Antibody variants against an HTH HARE-type domain-containing protein

The target, from Phycisphaerales: MAKKRMMKKKTARSGKATMKSMSISDLQAELKVRQREVSKLQRRREKLYEQLAAVDSELASLGALSTSGSVLRRPKNEMNLVDSLAKMLSGKTMSVTEAAEQVQKEGYMTTASNFRTIVNQALIRETKVFKKVARGQYTAR

The starting antibody Fv, with each chain numbered sequentially: VH: EVQLQESGPSLVKPSQTLSLTCSVTGVSITDDYWNWIRKFPGNKFEYMGYIDVDGDTLYNPSLKSRISFTRDTSKNQFYLKLNSVTTEDTATYYCAIGLGEIWGAGTTVTVSS VL: DVVMTQSPVSLPVSLGDQASISCRSSQSLLLEYGDNWLHWFLQKPGQSPKLLIYKASDRQSGVPDRFSGSGSGTDFTFKISRVEAEDLGVYFCFQFYYNPTTFGGGTKLEIK

Computed backbone of the complex, before any changes:
């Protein structure tokens, strides 16, 4: 989607009229602050992800040795379900049942036993990502 | 506006088959998945299963040997058949779309001699 | 089957009070981080069930913002910030992660 069309959106008169003029150096300083904040959050996110992966590894070890259902190792997917379905369905058409089976064959891991319904929900409710092309047939937009 | 309405007998004898209809208006039944849920005396709900956009079914394992769902897309209806009923099947039966965004009003079925 | 344990069974309140209901599942309902397949509905006397909160914290369309949900994994909470007369009825949680879908035992919200 072209950024230029978004930039042409109507500028609110009161917003423009009330917004104080900033020098180029003021704007550049603000951008650097925001960029530093983004970098800081990205590093924090990476650290939290490593900690989560370590905890998941410990749970998997205990879950592999434990018969208790109260601690369940969660599969770690590189992409969430919607993104996994969208990638798989790019240029392809599938039913809900086919999509649920194929996305797992392509590596999406889950403990959900009601997974077909979860996929059904995604395909029919995420209308910005998926479209129905025929009765019972879905693809990525 | 999407609406669902259950219909069927209010009294069924033990060992018979319970048959219920859910009539849907406001959306095609091929555009969503459709559930049957029942509520026993004492505010206890039991999920019975669904029929999905493809016409494929999923049943509660406790009912799988006795239950079947079908649909008629030309009438925009879907159906519950529960075989070999007992008094323990006495409940209010509901149909619902999706995650229960909309439910029917429910129909009370008594299983009694 | 996943056991859904709801408390309290009965919750007497005065109008305008905050109400809080607990739901605990015997298994984690977390599909992916932030995506919990735990849902809440209300059945008012003589009416059809009405979905209020889905995926633990998302309000269904048309549900007032005095209703909220929170929690993750196995422990979930439903809250009404200020109870109104139209809120009376029985509240249920249910999970849609495991087959069969299972329900809590209900919490009856009633005037003191």

All structures and binding outcomes here are computed predictions, not measurements.

1. Is predicted binding worse or better with arginine in place of heavy Tyr33 and leucine in place of light Glu32? Result: Far worse. No reliable pose emerges. Heavy Tyr33 had rested against target Thr117, Asn120, Gln121 and Ile124, while light Glu32 hydrogen-bonded to target Tyr108 and the Leu81 backbone. Arginine may be unwelcome near this basic helix, and leucine's side chain cannot hydrogen-bond, but either could be responsible. The starting design remains the parent.

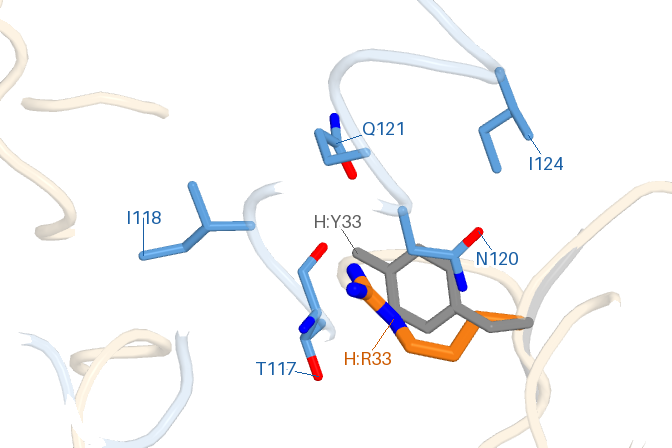
Arginine in place of heavy Tyr33, overlaid on the parent's pose near target Thr117, Gln121 and Ile124, with the old side chain gray, the new orange and target residues blue. The close-ups each come from a single predicted structure, whose polar contacts are dashed; only those that persist from model to model count as bonds in the text.

2. True or false: methionine in place of heavy Leu99 and histidine in place of light Tyr98 would cost the binder some predicted binding. Result: False; it stays about the same. Methionine lies against target Gln121 just as leucine did. Histidine hydrogen-bonds to target Ser113, which tyrosine only grazed, without evident benefit to the pair. Neither is kept.

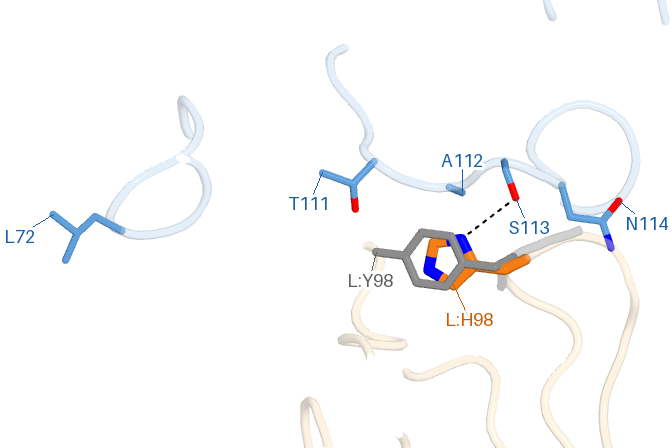
Histidine in place of light Tyr98, beside target Thr111, Ser113 and Asn114.

3. Should we expect tyrosine in place of heavy Asp56 and serine in place of light Asn99 to leave binding intact, or change it? Result: Change it, for the better, in the prediction. Heavy 56 trades a hydrogen bond to target Thr97 for packing on Arg116, which also gains a salt bridge from heavy Asp54. Light 99 keeps its backbone bond to target Ser113. An aromatic ring suits arginine's flat, charged end, though the credit cannot be divided. This variant becomes the parent.

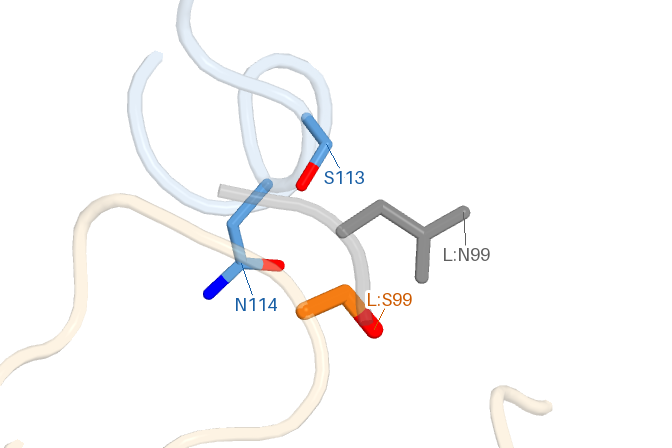
Serine in place of light Asn99, beside target Ser113 and Asn114.

4. Does predicted binding rise with tryptophan in place of light Tyr33 and glycine in place of light Ser99? Result: No, it falls sharply. The complex has no dependable pose. Light Tyr33 had no consistent target contact, and light Ser99 bonded to target Ser113 through its backbone, which glycine also has. Lost side-chain contacts therefore explain little; tryptophan's bulk or glycine's flexibility might disturb the loops. The parent stands.

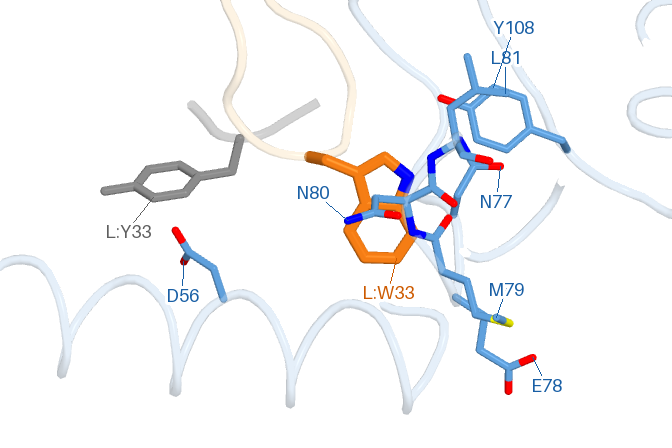
Tryptophan in place of light Tyr33, overlaid on the parent's pose near target Asn77, Glu78, Met79 and Asn80.

5. Is binding modelled as worse or better with leucine in place of heavy Asp32? Result: Far worse. Leucine still touches target Ile124 but cannot reproduce aspartate's salt bridge to Arg125. The binder shifts, and new contacts with target Arg125, Gly136 and Tyr138 do not compensate. This lone replacement suggests that the charge pair helps anchor the pose, and heavy Asp32 stays.

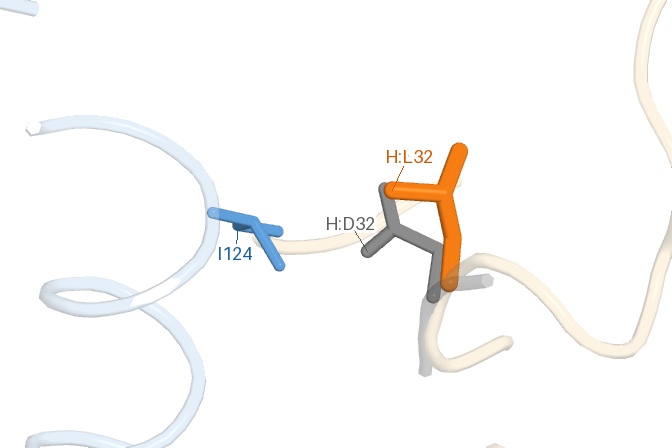
Leucine in place of heavy Asp32, beside target Ile124, with the parent overlaid on the new pose.

6. True or false: aspartate in place of light Glu32 would weaken predicted binding. Result: False; it improves. The shorter acid gives up target Asn80 and the Leu81 backbone, keeps its hydrogen bond to Tyr108 and adds one to Asn77. Neighbouring light Tyr33 now bonds to the backbone of target Asn77 and Glu78. With charge unchanged, shorter reach plausibly lets these loops fit together better in this parent. The variant is the new parent.

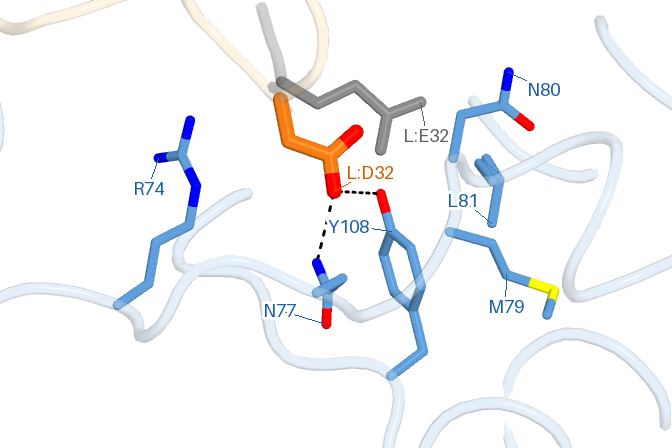
Aspartate in place of light Glu32, among target Asn77, Asn80, Leu81 and Tyr108.

7. Should methionine in place of light Phe96 and leucine in place of light Tyr97 leave modelled binding intact, or change it? Result: Leave it essentially intact. Light 96 loses its packing on target Thr117, and light 97 its contacts with Thr111, but their backbone bonds to Ser113 and Asn114 survive. Light Tyr98 picks up a hydrogen bond to target Thr111. This loop seems to rely more on its backbone than on these two rings. The parent is retained.

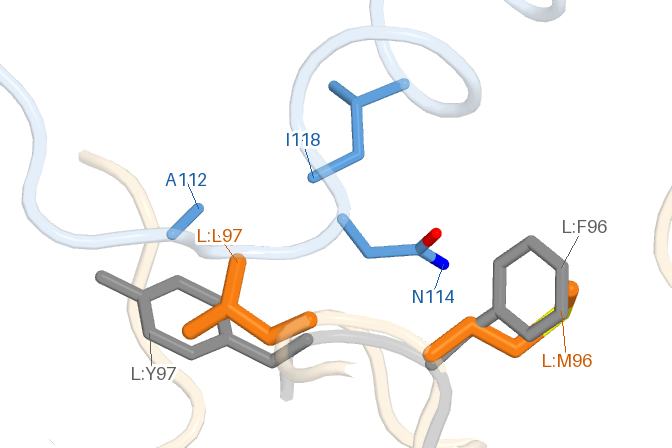
Methionine in place of light Phe96 and leucine in place of light Tyr97, near target Ala112, Asn114 and Ile118, with the parent overlaid on the new pose.

8. Determine whether predicted binding rises with methionine in place of heavy Tyr56 and glutamate in place of light Asp32. Result: No, it falls. Methionine only brushes target Arg116, where the ring had packed. Glutamate keeps a hydrogen bond to target Asn77 but loses the one to Tyr108. Either loss could contribute, and neither replacement goes forward.

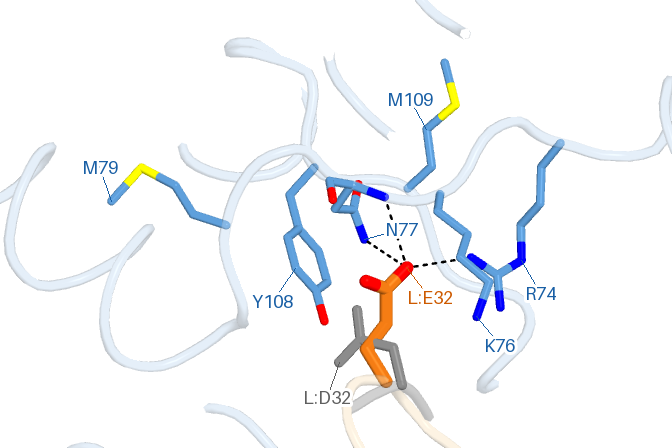
Glutamate in place of light Asp32, near target Asn77 and Tyr108, with the parent overlaid on the new pose.

9. Is computed binding worse or better with glutamate in place of heavy Asp52 and serine in place of light Asp32? Result: Worse. Heavy 52 keeps its salt bridge to target Arg116, whereas serine loses the hydrogen bonds to target Asn77 and Tyr108. Serine may be too short, or lack a useful charge, although a cost from the longer heavy-chain acid cannot be excluded. The parent is unchanged.

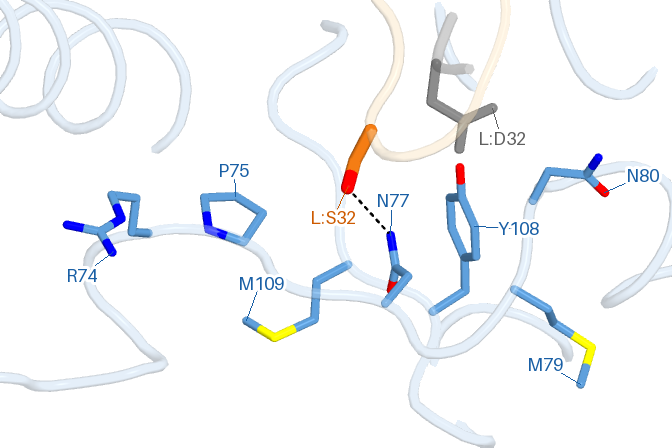
Serine in place of light Asp32, near target Asn77 and Tyr108.

10. True or false: leucine in place of heavy Tyr33 and glutamine in place of heavy Val53 would sacrifice some predicted binding. Result: False; it gains. Leucine largely gives up tyrosine's contacts along the target helix. Glutamine, however, reaches where valine scarcely did, hydrogen-bonding to target Asn120 and Tyr138 and resting on Ile124. Heavy Asp54 takes over the salt bridge to target Lys132 from heavy Asp31 and bonds to Arg135 and Gly136. The smaller leucine may make room for glutamine, so the two could act together. Both enter the parent.

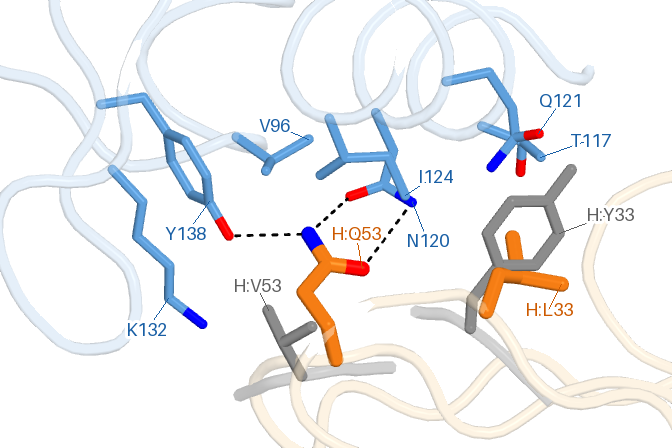
Leucine in place of heavy Tyr33 and glutamine in place of heavy Val53, near target Asn120, Ile124 and Tyr138, with the parent overlaid on the new pose.

11. Should we expect valine in place of both heavy Gln53 and light Leu30 to preserve binding, or change it? Result: Change it, much for the worse, as modelled. Heavy 53 loses its hydrogen bonds to target Asn120 and Tyr138, the pose moves, and heavy Asp54 releases target Lys132 and Arg135. Light 30 hardly engages the target with either side chain, making the missing glutamine the likelier, though unproven, cause. The parent stays.

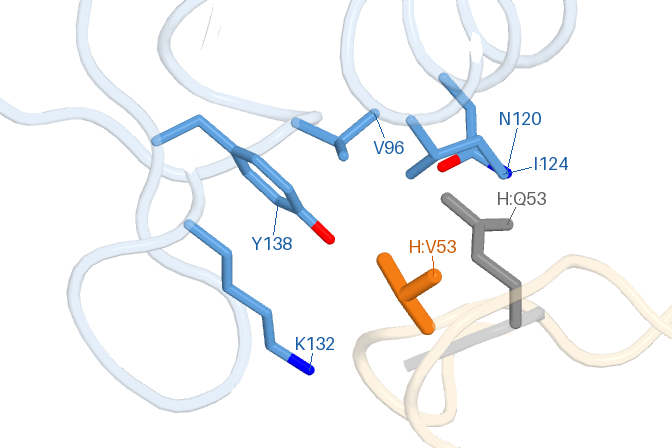
Valine in place of heavy Gln53, near target Asn120, Ile124 and Tyr138.

12. Does computed binding rise with glutamate in place of light Asp32 and glutamine in place of light Phe96? Result: No, it stays about level. Glutamate leaves target Pro75, Lys76 and Asn77 for Asn80, Leu81 and Tyr108. Glutamine loses the packing on target Thr117 but keeps the backbone bond to Asn114. The target loop apparently accepts either acid here, so aspartate's earlier advantage may depend on context. Neither replacement is adopted.

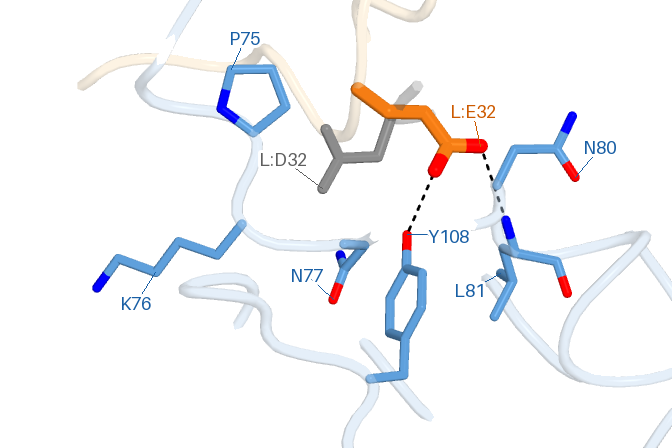
Glutamate in place of light Asp32, among target Lys76, Asn77, Asn80 and Tyr108.

13. Is predicted binding worse or better with valine in place of heavy Gln53 and methionine in place of heavy Tyr56? Result: Far worse. Methionine still packs on target Arg116, but valine settles against Val96, abandoning Asn120, Ile124 and Tyr138. The binder moves, and heavy Tyr50 loses target Thr117. A second large drop with valine points to glutamine's importance alongside heavy Leu33, although methionine may share the blame. The parent holds.

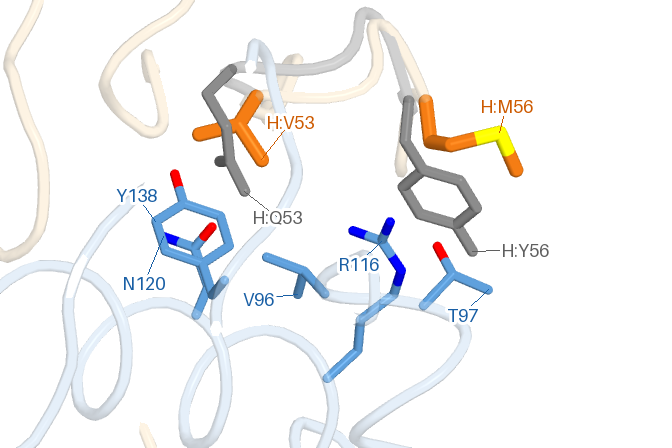
Valine in place of heavy Gln53 and methionine in place of heavy Tyr56, near target Val96, Arg116, Asn120 and Tyr138, with the parent overlaid on the new pose.

14. True or false: arginine in place of heavy Asp31 and threonine in place of light Ser99 would reduce modelled binding. Result: False; it is largely retained. Heavy 31 now only skims target Ile124, which probably explains why a charge reversal is tolerated. Threonine keeps the backbone bond to target Ser113 and adds a hydrogen bond to Asn114, while light Asp32 loses target Pro75 and Lys76. The parent is kept.

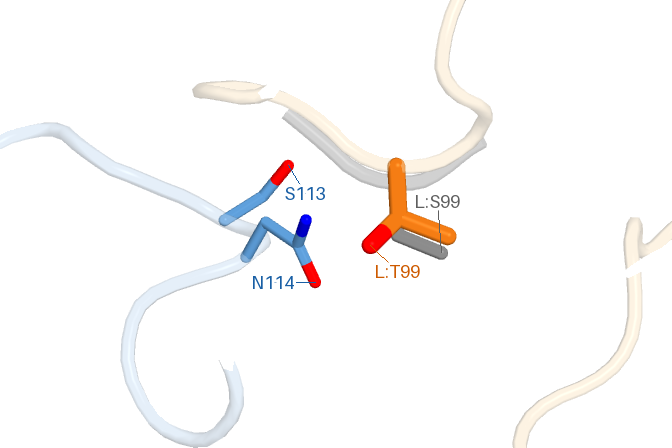
Threonine in place of light Ser99, beside target Ser113 and Asn114.

The best design overall is variant 10: VH: EVQLQESGPSLVKPSQTLSLTCSVTGVSITDDLWNWIRKFPGNKFEYMGYIDQDGYTLYNPSLKSRISFTRDTSKNQFYLKLNSVTTEDTATYYCAIGLGEIWGAGTTVTVSS VL: DVVMTQSPVSLPVSLGDQASISCRSSQSLLLDYGDNWLHWFLQKPGQSPKLLIYKASDRQSGVPDRFSGSGSGTDFTFKISRVEAEDLGVYFCFQFYYSPTTFGGGTKLEIK

It carries heavy Leu33, Gln53 and Tyr56 with light Asp32 and Ser99. Its interface is confidently modelled, and its predicted binding is far better than the starting design's.

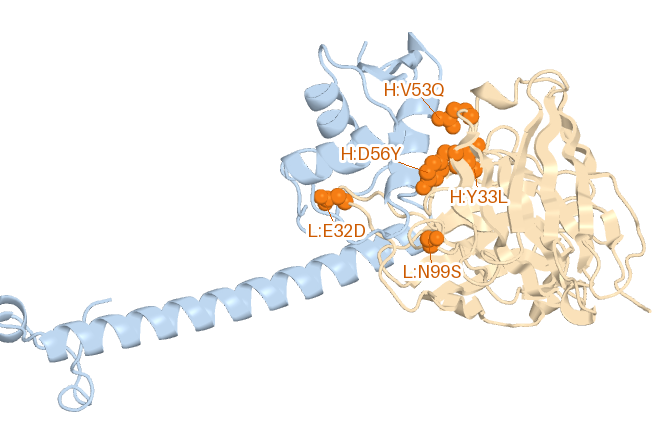
The final complex, with the target pale blue, the binder pale orange and side chains that differ from the start as orange spheres.

What does this target want? The predictions favor acids facing its basic residues: heavy Asp32 and Glu101 at target Arg125, heavy Asp52 at Arg116, and heavy Asp54 at Lys132. They favor glutamine at heavy 53, paired with leucine at heavy 33, to reach target Asn120 and Tyr138, and tyrosine at heavy 56 against target Arg116.

In the light chain, they favor an acid at 32, with aspartate the safer choice, and Tyr33 against the target loop around Asn77. Light 96, 97 and 99 hold target Ser113 and Asn114 through backbone bonds and accept several side chains.

The clearest thing to avoid is replacing heavy Asp32 with a hydrophobic residue such as leucine, followed by restoring heavy Val53 alongside Leu33. Arginine at heavy 33, leucine or serine at light 32, tryptophan at light 33, glycine at light 99, methionine at heavy 56 and glutamate at heavy 52 also warrant caution, though each is seen only in a pair of replacements.